The target is a type 12 methyltransferase from Gammaproteobacteria, possibly a single domain of the full protein.

Target sequence: MSEHNDYYSHGRTELVAQLPVGSDACVLELGCGSGTTSILIKKEGKARELWGIEKFPDAAARARASNALDTLLEGDLEDLIDQLPKKHFTHIIAGDVLEHVVDPWDVCNRLNACLKSEGVFICSIPNIRNLSFILALLFKKRFEYKDSGVLDRTHLRFFARKDVHDLFANTGYSNITIGPVRPKKKLSYKIGKLLFGDLLTKGFLVLAKKGGA

The binder is a 67-residue minibinder with three helices, starting from this sequence: SESAVLQLLLDSIDADSDDDDEESEEERKEREETKAIFRRLQRSHLRRFGTSEEADLQFLRRVRLLR

The site on the target is mostly helical. One stretch presents L131, S132, L135, F139 and K140, and another presents S188, Y189, L194, L195 and F196, with L200 nearby. Loops add the basic residues R129, K146, K184 and K202. All structures here are predicted, and each outcome is computed from the modelled interface rather than measured. Every round is compared with the working design, the best variant up to that point.

Round 1 changes V to L at position 63, in the binder's third helix, and the result is a predicted loss. V63 rests against the target's F196, whereas the leucine variant cannot be placed reliably on the target. Leucine is just as nonpolar but reaches farther, so the space may suit only the shorter side chain. The working design keeps V63.

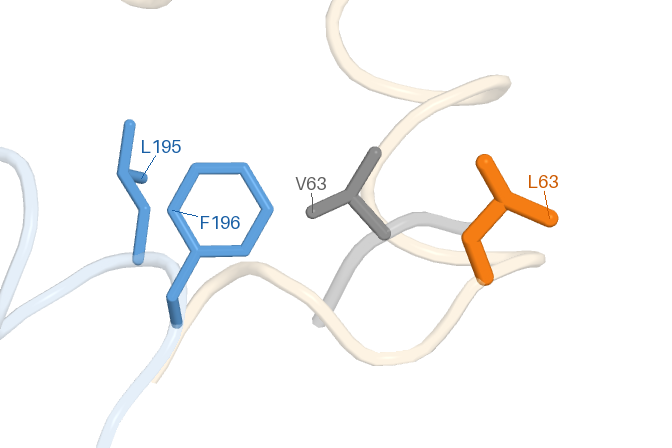
V to L at position 63, overlaid on the earlier design's pose, with the old side chain in gray, the new one in orange and target residues L195 and F196 in blue. In every panel, a dashed line is a polar contact in that particular model; the text follows the consensus of the predictions, so the two can differ.

Round 2 tries T to D at position 34, in the second helix, and predicted binding stays about level. Threonine lies against the target's L131. Aspartate instead hydrogen bonds to S132 and touches both S132 and L135, while the binder's E30 and E33 settle against target S132 and K140, respectively. The new contacts bring no clear advantage in this sequence, and T34 stays.

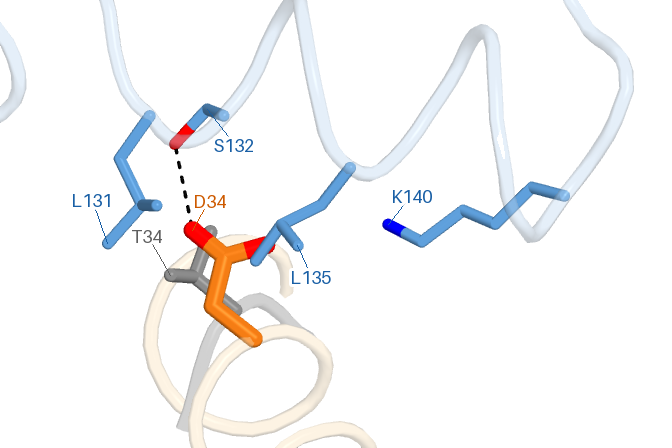
T to D at position 34, shown with target residues L131, S132, L135 and K140.

In round 3, S to N at position 12 in the first helix gives a predicted loss. The small serine sits against the target's F196, and with asparagine the model finds no dependable arrangement of the complex. A larger polar amide may be hard to accommodate beside that aromatic ring. The change is dropped.

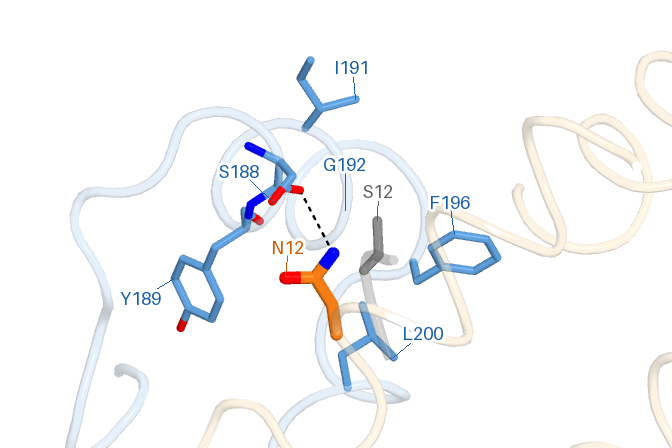
S to N at position 12, among target residues S188, Y189, I191, G192, F196 and L200.

Round 4 changes E to A at position 26, in the second helix, and a predicted loss follows. E26 hydrogen bonds to the target's S148 but also lies near the similarly charged D147. Alanine can neither repel the one nor bond to the other, and the variant's placement is uncertain. The hydrogen bond may be worth more than the repulsion costs, though there is no reliable structure to confirm this. E26 remains.

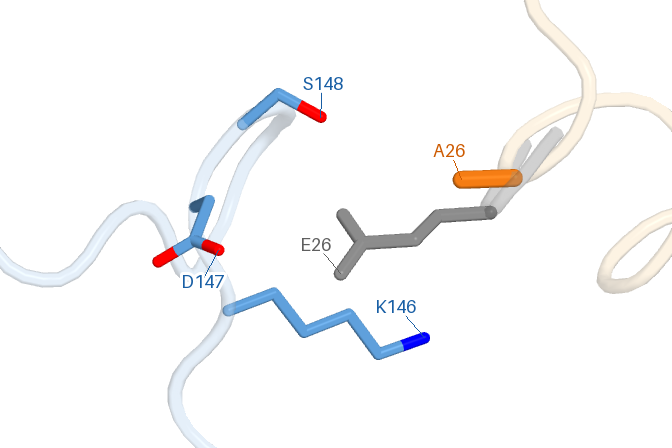
E to A at position 26, beside target residues K146, D147 and S148.

Round 5 changes L to I at position 9, in the first helix, for a predicted gain. Both side chains lean on the target's F196, so the visible differences lie elsewhere. Binder E26 now meets target K146, binder T34 reaches L135, and binder R64 hydrogen bonds to the backbone of L194. Isoleucine branches closer to the backbone than leucine, which may let the whole binder seat a little differently. I9 enters the working design.

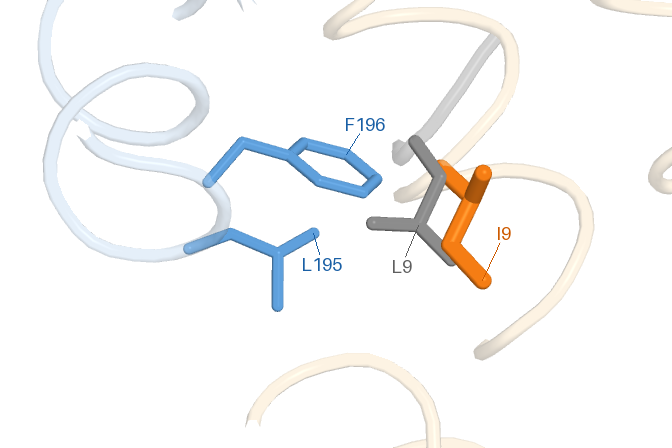
L to I at position 9, shown with target residues L195 and F196.

Round 6, D to W at position 18, leaves the prediction essentially unchanged. In the working design this aspartate, in the loop after the first helix, only grazes the target's K184 and K186. Tryptophan lies against target R182, but binder D16 loses its backbone hydrogen bond to K184, and binder E26 comes close to the like charge of D147. These effects may cancel, and D18 is retained.

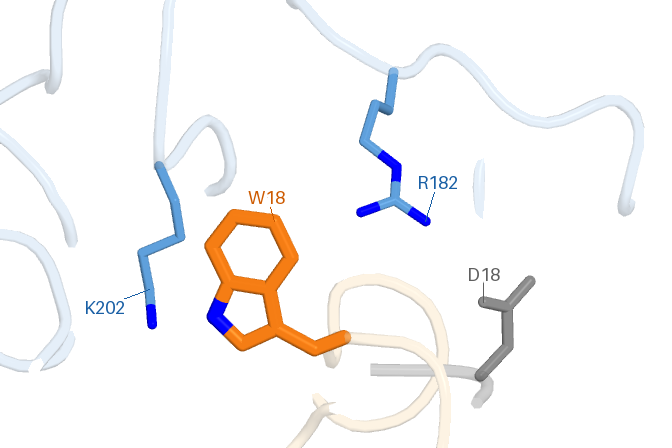
D to W at position 18, with the old binder overlaid on the new pose near target residues R182 and K202.

Round 7 returns to T to D at position 34, now alongside I9, and yields a predicted gain. Threonine here touches the target's L131 and L135. Aspartate keeps L135, leaves L131, and both contacts and hydrogen bonds to S132, while binder E26 slips off target K146. A carboxylate is a good acceptor for a serine hydroxyl, yet the same bond brings no clear benefit in round 2. The two backgrounds differ only at position 9, so its value seems to depend on that residue. D34 is carried forward.

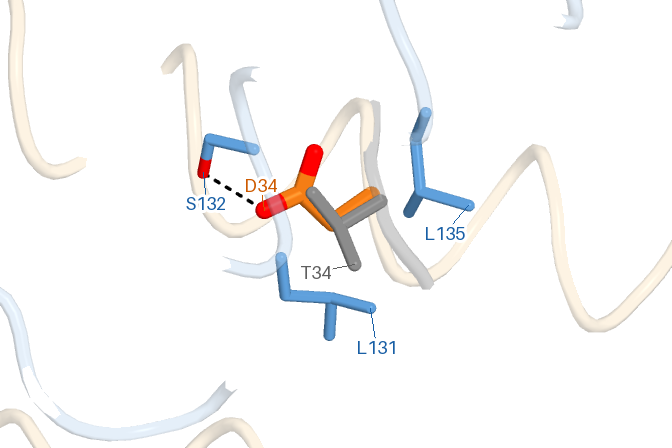
T to D at position 34, beside target residues L131, S132 and L135.

In round 8, F to W at position 38 in the second helix produces a large predicted loss. F38 spans both helical stretches of the site, touching the target's L131, L135 and F196. Tryptophan holds L131 and F196 but misses L135, and binder D18 loses touch with target K184. The larger ring system probably fits this hydrophobic junction less well. F38 stays.

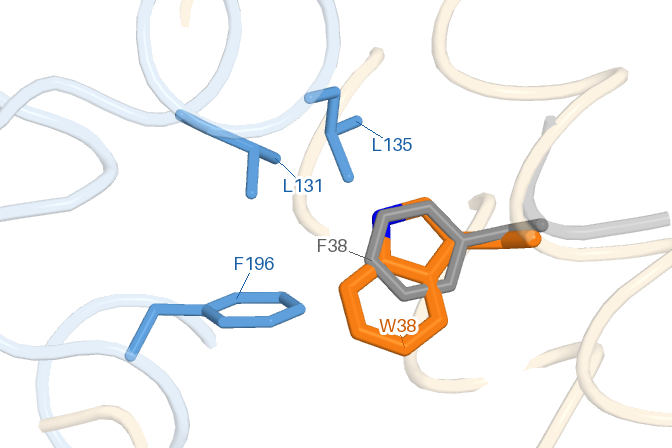
F to W at position 38, among target residues L131, L135 and F196.

Round 9 makes the neighboring change I to F at position 37, and the predicted loss is large. Isoleucine nestles among the target's L135, F139 and K140, and phenylalanine gives up K140. Nearby, the binder's E33, F38 and L41 part from K140, L135 and F139, respectively. The first helix picks up contacts, including a salt bridge from binder D16 to target K193, which suggests that the bulky ring tilts the binder away from its second helix. The working design keeps I37.

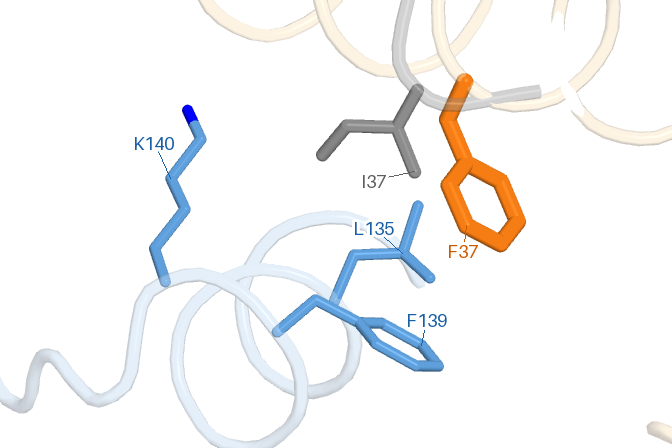
I to F at position 37, shown with target residues L135, F139 and K140.

Round 10 tries H to F at position 45, farther along the second helix, and brings a large predicted loss. Neither residue makes a lasting contact with the target. Even so, the binder's S12, I13 and A15 come away from target F196, L131 and S188, while its second helix gains salt bridges to K146 and K202 and a contact with L135. Local contacts do not explain this, though altered packing within the binder might. The change is not kept.

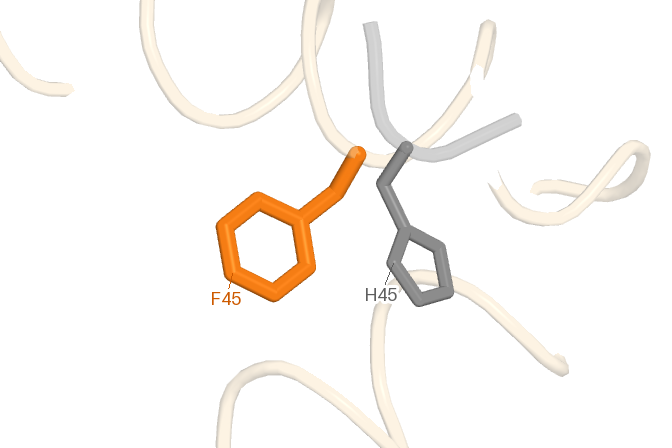
H to F at position 45, with no target residue near enough to be drawn.

With D to N at position 34, round 11 is about neutral for predicted binding. Asparagine preserves the hydrogen bond to the target's S132 and the contact with L135, although it no longer nestles against S132. The negative charge therefore looks dispensable when a side chain of similar size supplies the bond. D34 remains in the working design.

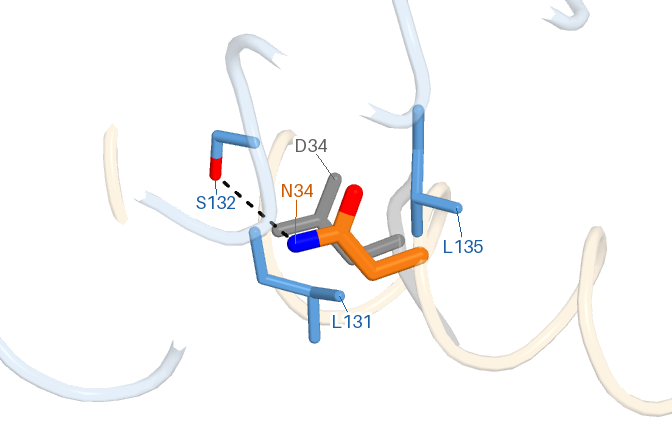
D to N at position 34, beside target residues L131, S132 and L135.

Round 12 changes A to D at position 15, near the end of the first helix, with a large predicted loss. The alanine methyl fits against the target's S188 and Y189, while the aspartate variant has no trustworthy docked position. A charged group in such a close fit would probably crowd its neighbors and shed water without compensation. A15 is retained.

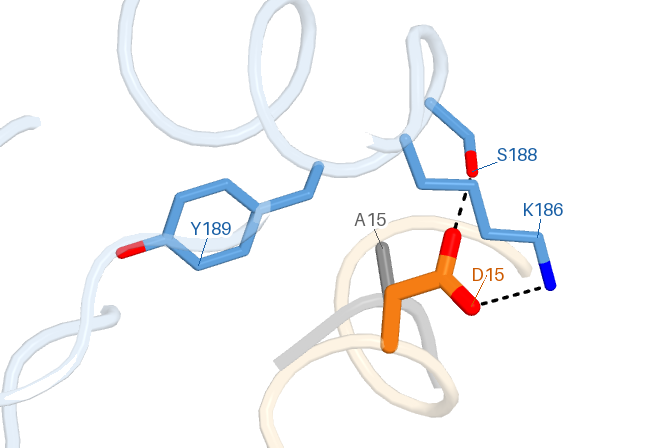
A to D at position 15, shown with target residues K186, S188 and Y189.

In round 13, D to H at position 34 comes out as a predicted loss. Histidine still touches the target's S132 and L135 but lacks the hydrogen bond to S132, which passes to binder E30. Among other shifts, the binder's I13 and E33 leave target L131 and K140. Together with the asparagine result, this suggests that a compact hydrogen-bonding group suits the position better than a ring. D34 stays.

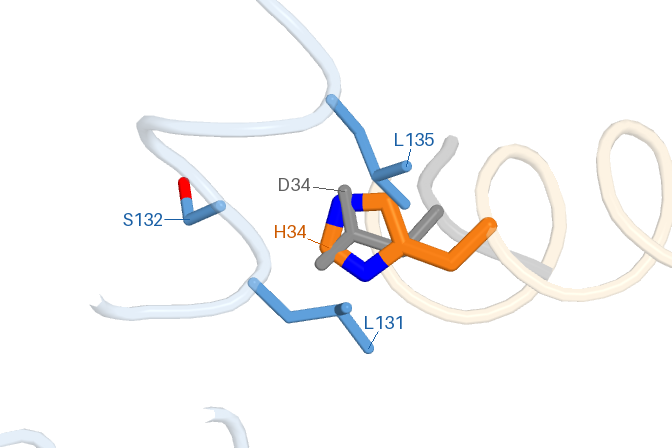
D to H at position 34, near target residues L131, S132 and L135.

Round 14 tests R to E at position 64, in the third helix, and registers a predicted loss. Arginine hydrogen bonds to the backbone of the target's L194 and lies along L195. Glutamate, which is shorter and cannot donate to a backbone carbonyl, makes no consistent contact. Binder V63 takes up contact with L195 as binder L60 loses it, and binder S12 leaves F196. The missing reach and donor group are a likely cause, and R64 is kept.

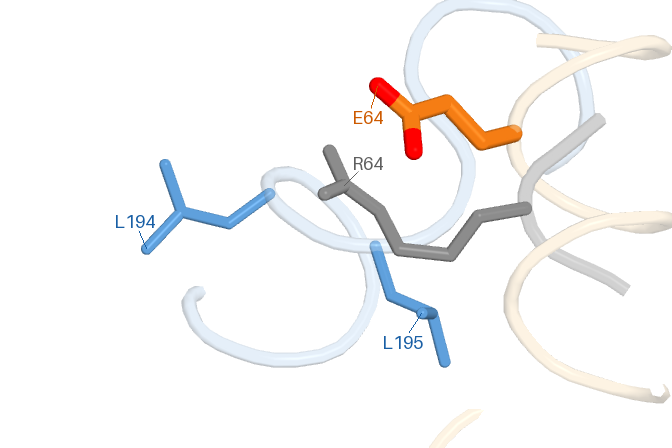
R to E at position 64, beside target residues L194 and L195.

Round 15 changes R to Y at position 67, the binder's C-terminal residue, and the outcome is a large predicted loss. Both residues make a backbone hydrogen bond to the target's R129 and touch F196. Tyrosine adds contact with target G197 but gives up L195 and the hydrogen bond to the L194 backbone. As at position 64, a long, flexible donor appears well matched to this edge of the site. The working design keeps R67.

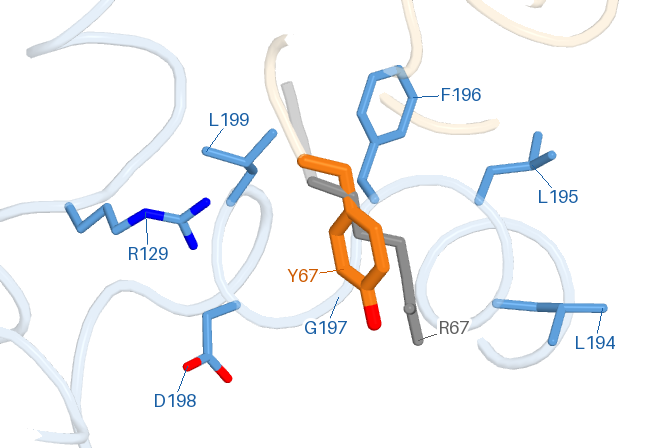
R to Y at position 67, among target residues R129, L194, L195, F196 and G197.

Round 16 changes D to A at position 16, at the end of the first helix, and gives a predicted gain. The backbone hydrogen bond to the target's K184 survives, and alanine adds contact with L200. In the binder's loop, S17 gains its own backbone bond to K184 as D18 loses touch with that lysine. A small, helix-favoring methyl group plausibly suits the leucine surface better than a carboxylate does. A16 joins the working design.

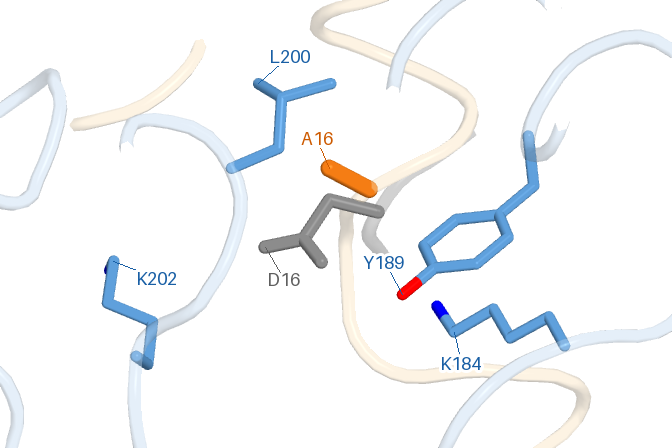
D to A at position 16, shown with target residues K184, Y189, L200 and K202.

The best design of the series combines L to I at position 9, D to A at position 16 and T to D at position 34, for a large predicted gain over the start. Its sequence is: SESAVLQLILDSIDAASDDDDEESEEERKEREEDKAIFRRLQRSHLRRFGTSEEADLQFLRRVRLLR

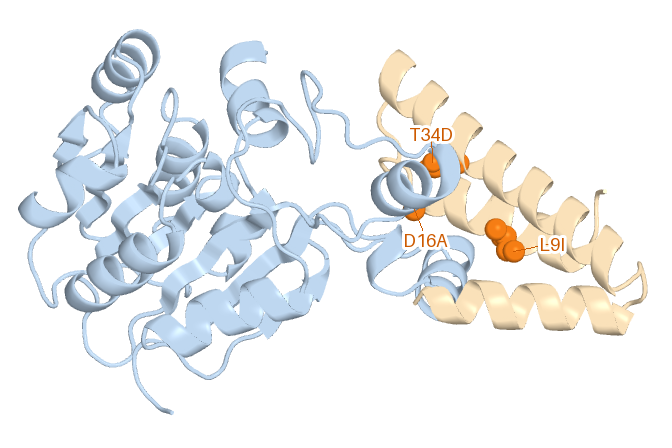
The final complex, with the target in pale blue, the binder in pale orange and the side chains that differ from the start as orange spheres.

Against this target, the predictions favor a closely fitted hydrophobic center. The binder's I9, S12 and V63 gather around target F196, I13 covers L131, I37 and L41 meet F139, and F38 links L131, L135 and F196. Branching near the backbone is preferred at positions 9, 37 and 63, as are phenylalanine over tryptophan at 38 and serine over asparagine at 12. Alanine is favored over aspartate at 15, against target S188 and Y189, and at 16, against L200.

Around that center, the predictions favor well-placed hydrogen bonds. With I9 present, aspartate or asparagine at 34 serves the target's S132. Arginines at 64 and 67 reach the L194 backbone, and the binder's own backbone engages K184 and R129. The changes to avoid are added bulk at 12, 37, 38 or 63, histidine at 34, negative charge at 15 or 16, and removal of either arginine. The predictions also favor keeping E26 and H45, although neither has a steady contact in the final interface.